# An antibody Fv against a Streptomycetaceae acyl carrier protein

The starting design was an antibody Fv modelled across a helix of an acyl carrier protein from Streptomycetaceae, with its light chain reaching over the loop just before that helix. Residues are numbered sequentially along each chain, not by an antibody scheme.

Target sequence: MDQVTERIAAVLTGKFDVPADLITARASFQDLDLDSLSVVELYVTLQEEWGVPLDAEAATGDVTVGELADEVRTLLDGRRPGDD

Starting design: VH: EVQLQESGPSLVKPSQTLSLTCSVTGDSVTRFVWSWIRKFPGNKLEYMGYIAANGSTLYHPSLKSRISITRDTSKNQYYLQLNSVTTEDTATYYCARYSGTYWGQGTSVTVSS VL: DIVLTQSPATLSVTPGDSVSLSCRASQSVSNSLHWYQQKSHESPRLLIKYATTLMSGIPSRFSGSGSGTDFTLSINSVETEDFGMYFCQQSFKLLLTFGGGTKLEIK

The predicted pose of the binder on its target:
Amino acid sequence: MDQVTERIAAVLTGKFDVPADLITARASFQDLDLDSLSVVELYVTLQEEWGVPLDAEAATGDVTVGELADEVRTLLDGRRPGDD
Amino acid sequence: EVQLQESGPSLVKPSQTLSLTCSVTGDSVTRFVWSWIRKFPGNKLEYMGYIAANGSTLYHPSLKSRISITRDTSKNQYYLQLNSVTTEDTATYYCARYSGTYWGQGTSVTVSS
Amino acid sequence: DIVLTQSPATLSVTPGDSVSLSCRASQSVSNSLHWYQQKSHESPRLLIKYATTLMSGIPSRFSGSGSGTDFTLSINSVETEDFGMYFCQQSFKLLLTFGGGTKLEIK
Repeated sequence: MDQVTERIAAVLTGKFDVPADLITARASFQDLDLDSLSVVELYVTLQEEWGVPLDAEAATGDVTVGELADEVRTLLDGRRPGDD
Repeated sequence: EVQLQESGPSLVKPSQTLSLTCSVTGDSVTRFVWSWIRKFPGNKLEYMGYIAANGSTLYHPSLKSRISITRDTSKNQYYLQLNSVTTEDTATYYCARYSGTYWGQGTSVTVSS
Repeated sequence: DIVLTQSPATLSVTPGDSVSLSCRASQSVSNSLHWYQQKSHESPRLLIKYATTLMSGIPSRFSGSGSGTDFTLSINSVETEDFGMYFCQQSFKLLLTFGGGTKLEIK
């Protein structure tokens, strides 16, 4: 599990009490019993930690853990060394 | 146990500002999404907006020009301010965690001359 | 906005009857549809989350079904304590919206 996925899982287990064994890349947030407002809180947490511009207003419960991780990785790749 | 309690005036004059307080116990206003929801006469419910753990807000588009949701972390409270009220803002106002896992008792506000 | 249309607006029944309340969404909300009960002078109470999951402490005579756009709340053998307002709510997309409600009243 890569660093981005591990952090998403840590927030889900720590803040939202999601059992770790339910957290897979294919799990949607509504599968994990999170509604759109819970997903907003997750997005906000990740924005602050990683400094990436996630769109919390587009958050929906059908987004999967893997899809969010892919979006974060893409945004991190956009912060190339010359852009620092 | 999480508990929410609304407080504020029951009567506000048109064009004035409505200010309400939600007092939270058993949880922290800095950890979750905290909502304001209102119920109009005739039993219509409207989601007004939220304040998230980091202090960011989202508001119903029809209210965006006159609504403000803020918090005071030392008192564990969050607030609704609705400017320039009209009689159409007469409603019972509720605070809630997230979309409604916990609700306050509600506070009835009448906007009248 | 996602519009939720509840029907019927009023349902008059005798205790012991079984009833079904409808909620239709203007676009798919997947399973992010929740049912609330509100009795006179009380705050709304979450009965069913995610279309079908009964909340702890809610009597088993309540059940929910549906997905996408068409949802049903069923009450098997209505009891006198069940009279009041019933609302559906979607949490699929921001700008959370509620249905107009169904009033369940004694015949």

The target's L37 lay among heavy-chain V33, Y47, Y50 and Y98 and light-chain L96. Farther along the helix, CDR-H2 met E41, V44 and E48. The light chain held the target's Q30 and the D33–S36 stretch largely through hydrogen bonds, with a salt bridge from light-chain K49 to D33.

All structures here, and every gain or loss in binding, came from computation and were not checked by experiment. Each variant was compared with its parent, the best design up to that point.

## Heavy-chain Y50I / light-chain L96E

This pair of mutations was predicted to bind worse than the starting design. Heavy-chain Y50 in CDR-H2 had covered the target's L37 and V40, and light-chain L96 in CDR-L3 had also touched L37. The variant could not be placed reliably on the target. Losing an aromatic face and putting a carboxylate beside a leucine could each have hurt, but their effects were not separated.

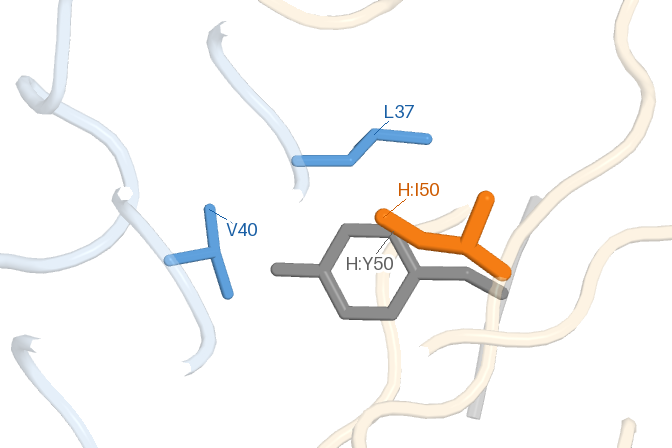
Heavy-chain Y50I laid onto the parent's pose near target L37 and V40, with the old side chain gray, the new one orange and target residues blue. Throughout, dashed lines are the polar contacts of just the one model drawn; only those that persist from model to model count as bonds in the text.

## Heavy-chain A53P

Proline at this CDR-H2 position lowered predicted binding. The backbone of A53 had formed a hydrogen bond with the target's E41, and the variant had no dependable pose. Proline lacks an amide hydrogen, so in this parent it may have removed a donor that the glutamate was using.

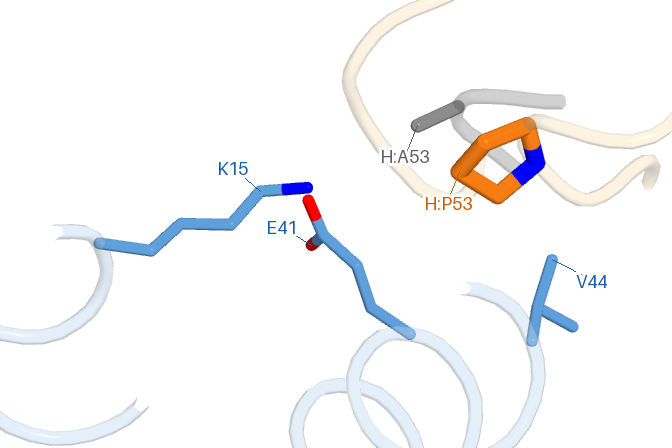
Heavy-chain A53P with target K15, E41 and V44.

## Light-chain S91R

The S91R variant was also predicted to bind worse. This CDR-L3 serine sat against the target's D35 while its backbone hydrogen-bonded to S36. Arginine might seem a natural partner for aspartate, but the variant's placement was uncertain. Most likely the long side chain did not fit where the two backbones came so close.

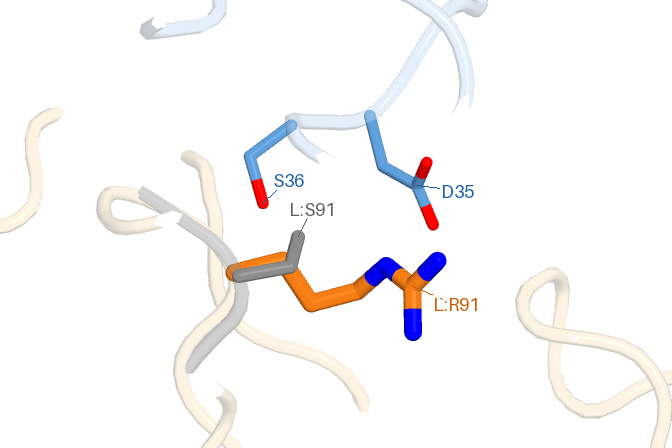
Light-chain S91R superposed on the parent's pose, beside target D35 and S36.

## Heavy-chain N54Y / light-chain K93S

Together, these mutations weakened predicted binding. Heavy-chain N54 in CDR-H2 had rested on the target's V44 and hydrogen-bonded to E48, whereas light-chain K93 in CDR-L3 only grazed S36 and T60. No trustworthy complex emerged. The asparagine had more to lose, although removing a positive charge near an acidic target could also have mattered.

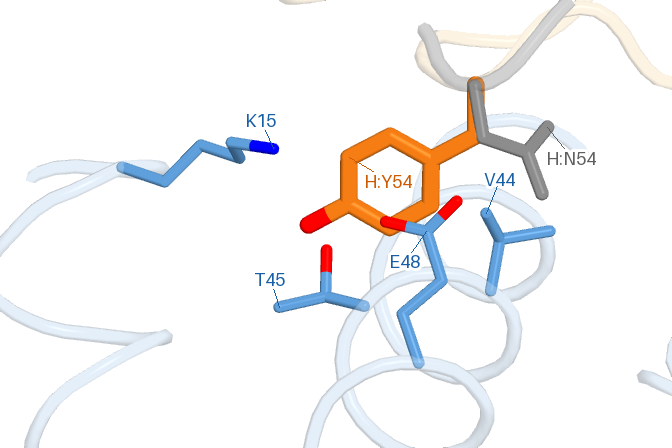
Heavy-chain N54Y laid onto the parent's pose, with target K15, V44, T45 and E48.

## Heavy-chain L58R

With arginine at this CDR-H2 position, the Fv was predicted to bind worse. L58 had lain against the target's E57, so a salt bridge was conceivable, but the model did not settle on a convincing pose. The leucine may have suited the nonpolar stem of the glutamate better than a long, charged side chain could.

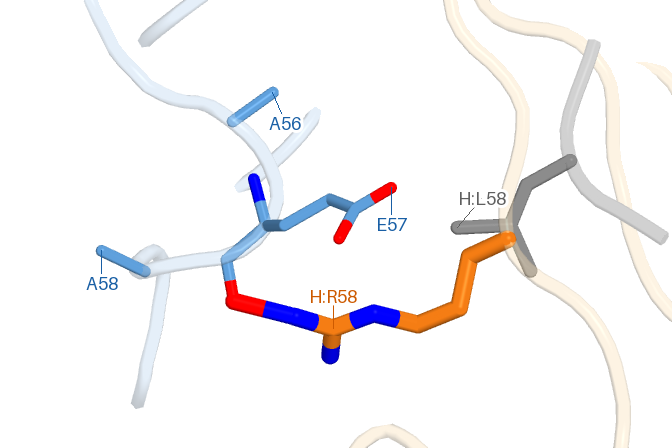
Heavy-chain L58R near target A56, E57 and A58.

## Heavy-chain F32H / light-chain K93R

This variant was predicted to bind far better than the starting design. Heavy-chain F32 in CDR-H1 had brushed the target's K15 and E41, and the histidine still touched E41 only lightly. Light-chain R93 hydrogen-bonded to T60, which lysine had merely grazed. Elsewhere, the heavy-chain R31 backbone gained a hydrogen bond to K15 and heavy-chain Y98 came against E41, while heavy-chain N54 lost its bond to E48.

Arginine's longer reach and histidine's polarity beside a glutamate were both plausible advantages, but neither mutation was tested alone. Both were carried forward in the new parent.

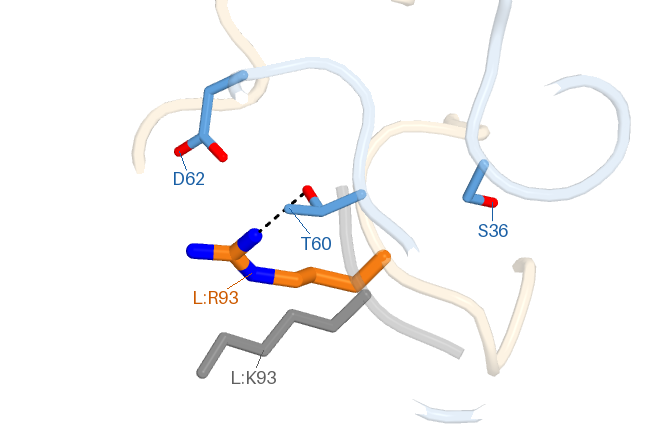
Light-chain K93R with target S36, T60 and D62.

## Heavy-chain L58F / light-chain F92M

Predicted binding fell with this pair. Heavy-chain F58 did not keep the leucine's contact with the target's E57. In CDR-L3, light-chain F92 had lain against D62 and made a backbone hydrogen bond to T60, whereas methionine only skimmed Q30, S36, G61 and D62. Light-chain L94 also came away from V40. Both mutated sites loosened, so neither could take the blame alone.

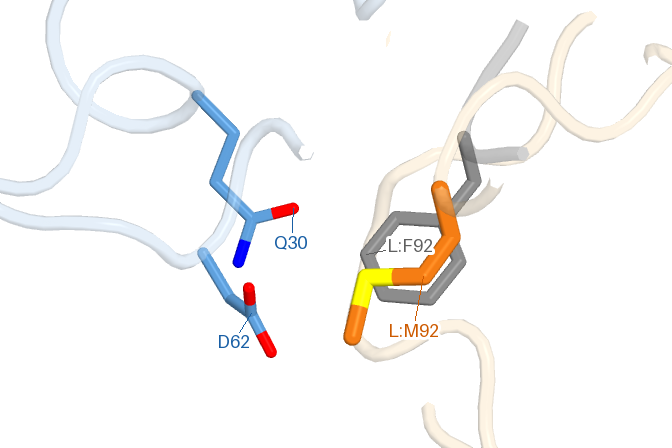
Light-chain F92M with target Q30 and D62.

## Heavy-chain N54F

On its own, N54F was predicted to bind far worse. In the parent, the asparagine touched the target's V44 and E48, though it no longer hydrogen-bonded to the latter. The variant had no reliable pose. With no hydrogen bond there to lose, the likelier problem was a bulky ring crowding the helix.

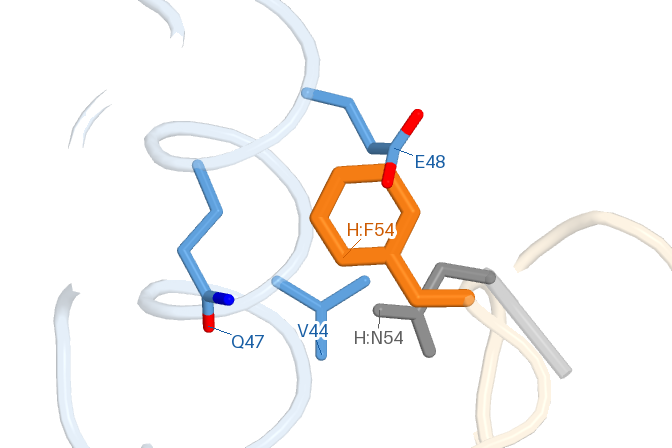
Heavy-chain N54F superposed on the parent's pose, near target V44, Q47 and E48.

## Light-chain F92D

Aspartate at light-chain 92 caused a large drop in predicted binding. The phenylalanine's contacts with the target's T60 and D62 disappeared, and D92 found no lasting partner. Heavy-chain L58 also left E57, and light-chain S30 lost its hydrogen bond to Q30. Repulsion from D62, added to the loss of the ring, would account for such a widespread loosening.

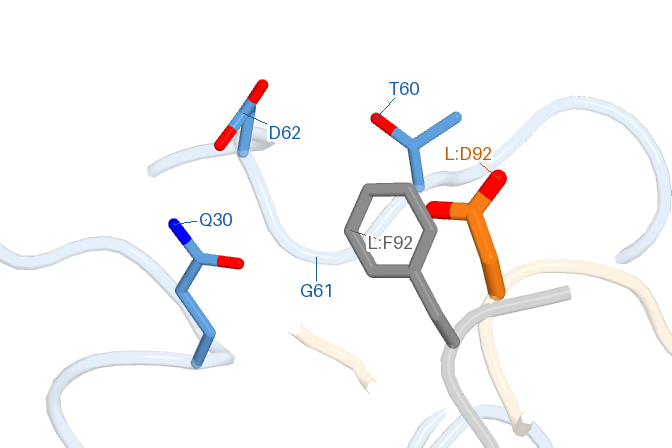
Light-chain F92D with target Q30, T60, G61 and D62.

## Heavy-chain Y50G / light-chain Y50V

Replacing both tyrosines gave a variant predicted to bind worse. Heavy-chain G50 had no side chain with which to cover the target's L37 and V40. Light-chain Y50 in CDR-L2 had lain along D33, L34 and D35 and hydrogen-bonded to the backbone of both aspartates, but valine hardly reached D33. Heavy-chain V33 and Y98 also lost E41, and heavy-chain L58 lost E57. Each smaller residue gave up contacts, and the share of each in the outcome was unresolved.

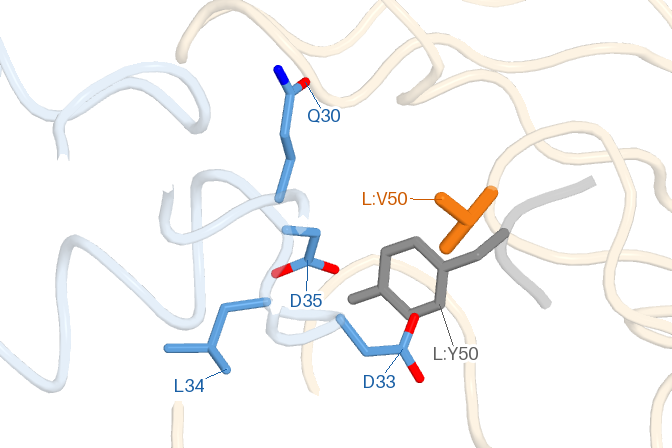
Light-chain Y50V beside target Q30, D33, L34 and D35.

## Heavy-chain H32Y/N54F

This double mutation was predicted to bind far worse than the parent. H32 had been in slight contact with the target's E41, and N54 had rested against V44 and E48. The variant could not be positioned with any certainty. Since N54F alone had done similar damage, the result said little about tyrosine at 32, beyond its failure to compensate.

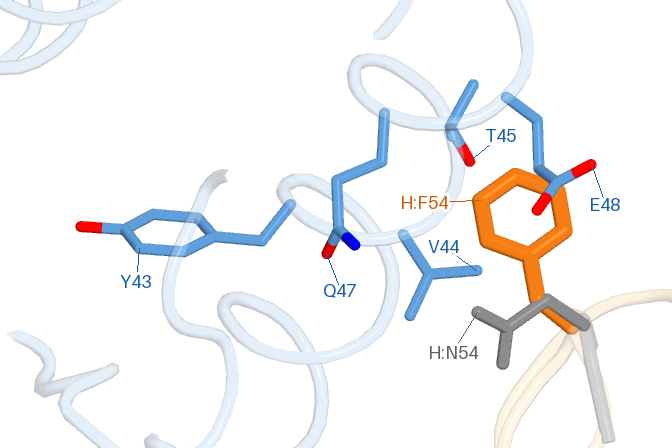
Heavy-chain N54F from the double mutant, laid onto the parent's pose near target Y43, V44, T45, Q47 and E48.

## Light-chain L96V

Shortening this CDR-L3 leucine to valine improved predicted binding. Both side chains touched the target's L37, and the variant actually lost the heavy-chain R31 backbone bond to K15 and the heavy-chain V33 contact with E41. The contacts therefore did not explain the gain, though a smaller hydrophobe may have left L37 more room. L96V joined the parent.

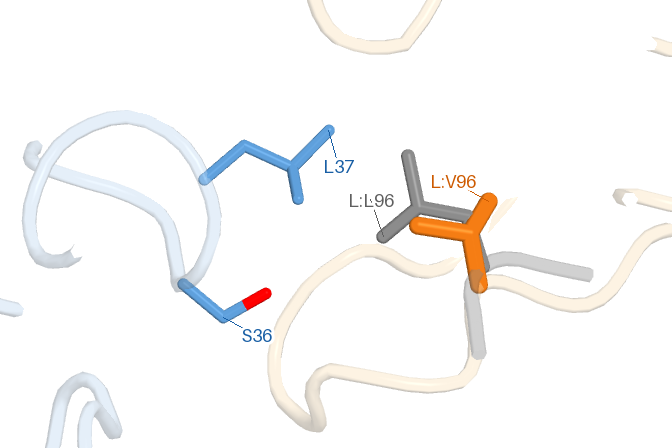
Light-chain L96V with target S36 and L37.

## Light-chain F92H

The histidine variant was predicted to bind about as well as the parent. Where phenylalanine had rested on the target's D62, histidine made only glancing contacts with Q30, S36, T60, G61 and D62. A flat ring without negative charge may have been enough at this position. The parent kept F92.

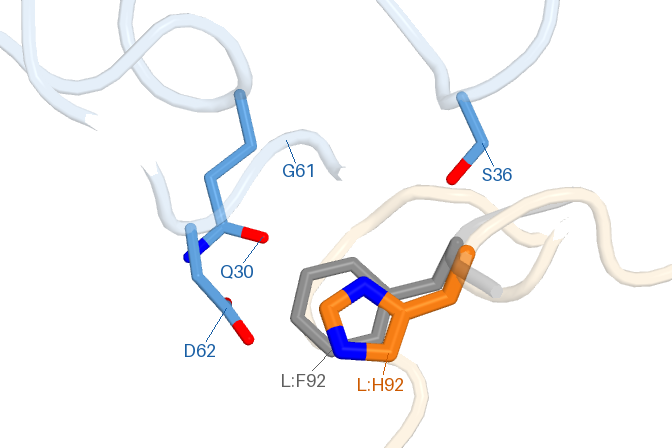
Light-chain F92H among target Q30, S36, G61 and D62.

## Light-chain S30A/F92M

These two mutations left the Fv with weaker predicted binding. S30 in CDR-L1 had hydrogen-bonded to the target's Q30, and alanine, lacking the hydroxyl, kept only a faint contact. M92 stayed against D62 as phenylalanine had. The lost hydrogen bond was the clearest change, but methionine had now appeared in two unfavorable pairs and could not be cleared.

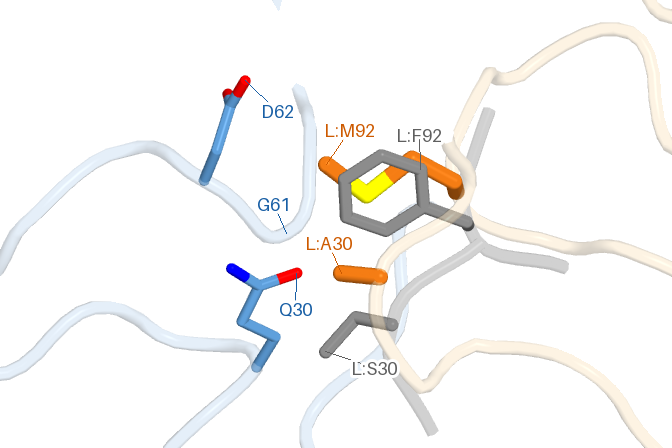
Light-chain F92M and S30A with target Q30, G61 and D62.

## Heavy-chain N54R

Arginine at heavy-chain 54 was predicted to bind far worse. The parent's asparagine contacted the target's V44, and despite the nearby E48, the variant reached no credible pose. Together with the phenylalanine and tyrosine variants, this suggested a position with little tolerance for large side chains, whatever their charge.

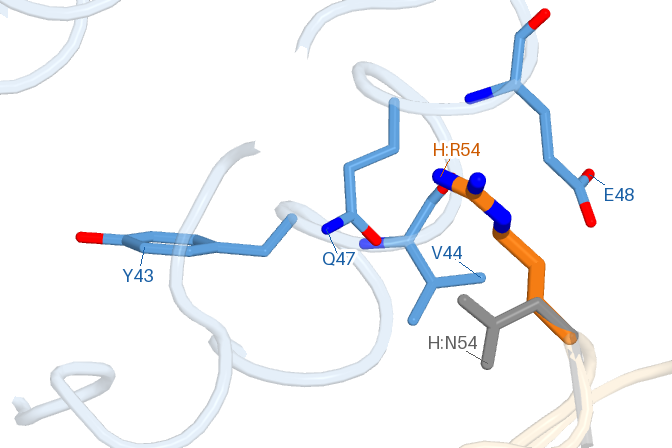
Heavy-chain N54R superposed on the parent's pose, near target Y43, V44, Q47 and E48.

## Heavy-chain A53P/Y98Q

This combination was predicted to bind better. In CDR-H3, Y98 had leaned on the target's L37 and E41, and glutamine instead hydrogen-bonded to E41. Heavy-chain H32 and the V33 backbone gained hydrogen bonds to the same glutamate. P53 settled against V44, which alanine had scarcely touched, while heavy-chain Y50 lost contact with V40.

A53P alone had been unfavorable in the starting design, where the A53 backbone bonded to E41. This parent no longer had that bond, so proline may have cost less, and glutamine may have helped gather other donors around the carboxylate. The gain could not be divided between the mutations, and both were carried forward.

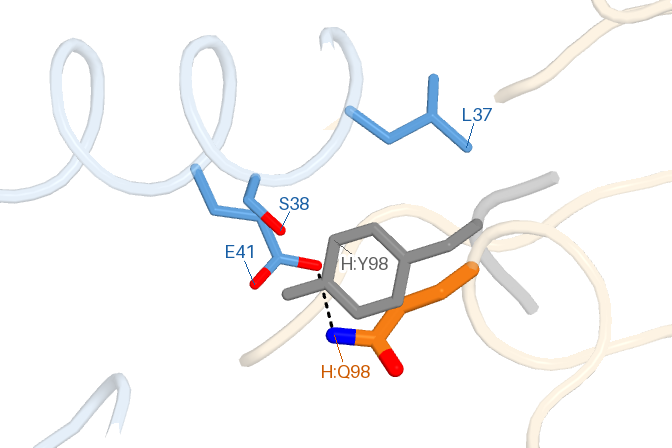
Heavy-chain Y98Q with target L37, S38 and E41.

## Heavy-chain Y50S / light-chain L94F

The variant carrying these mutations was predicted to bind worse. Heavy-chain S50 only brushed the target's L37, which tyrosine had covered. In CDR-L3, light-chain L94 had touched S36 and E57, whereas phenylalanine contacted L37. Heavy-chain Y47 also met L37, and heavy-chain N54 regained its hydrogen bond to E48, but heavy-chain H32 lost E41 and V33 lost V40. The new contacts apparently did not repay those losses, and neither mutation was isolated.

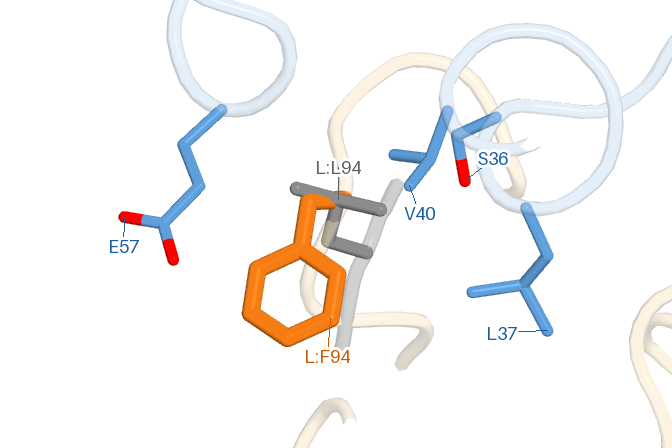
Light-chain L94F with target S36, L37, V40 and E57.

## The final design and what the target favors

The best design was the A53P/Y98Q variant, which differed from the start by heavy-chain F32H/A53P/Y98Q and light-chain K93R/L96V. It was predicted to bind far better than the starting design, with moderate confidence in the modelled interface.

Final design: VH: EVQLQESGPSLVKPSQTLSLTCSVTGDSVTRHVWSWIRKFPGNKLEYMGYIAPNGSTLYHPSLKSRISITRDTSKNQYYLQLNSVTTEDTATYYCARQSGTYWGQGTSVTVSS VL: DIVLTQSPATLSVTPGDSVSLSCRASQSVSNSLHWYQQKSHESPRLLIKYATTLMSGIPSRFSGSGSGTDFTLSINSVETEDFGMYFCQQSFRLLVTFGGGTKLEIK

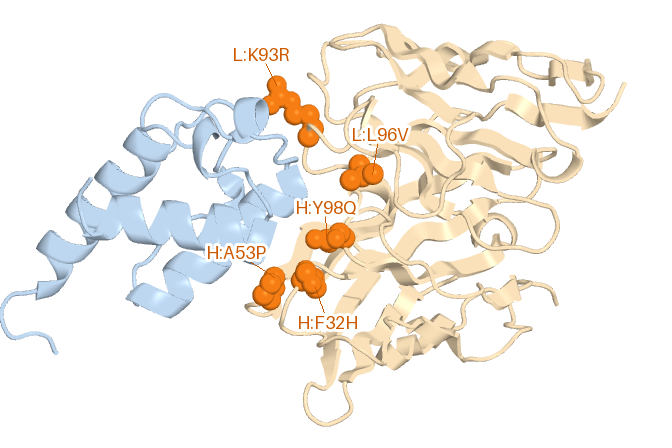
The whole final complex, with the target pale blue, the binder pale orange and the side chains that differ from the start as orange spheres.

The predictions favored nonpolar cover for the target's L37, V40 and V44, and hydrogen-bond donors around its E41. Heavy-chain V33 and Y50 covered L37, with V33 also reaching V40, and heavy-chain P53 and N54 met V44. Heavy-chain H32, Q98 and the V33 backbone supplied the bonds to E41. Valine was preferred to leucine at light-chain 96, although it made no notable contact in the final model.

Along the target's D33–S36 stretch, the predictions favored a close, polar fit from light-chain N31, Y50 and a small S91, with the R93 backbone bonding to S36. At the margins they supported keeping light-chain S30, phenylalanine or histidine at light-chain 92, and leucines at heavy-chain 58 and light-chain 94, though S30 and L94 were changed only in pairs.

They argued against large side chains at heavy-chain 54 and a negative charge at light-chain 92. Every variant that replaced heavy-chain Y50 with something smaller also fared worse, always alongside a second mutation. Nor was the target's acidity a general invitation to add arginine: it belonged to a favorable pair at light-chain 93, but lowered predicted binding at light-chain 91 and heavy-chain 54 and 58.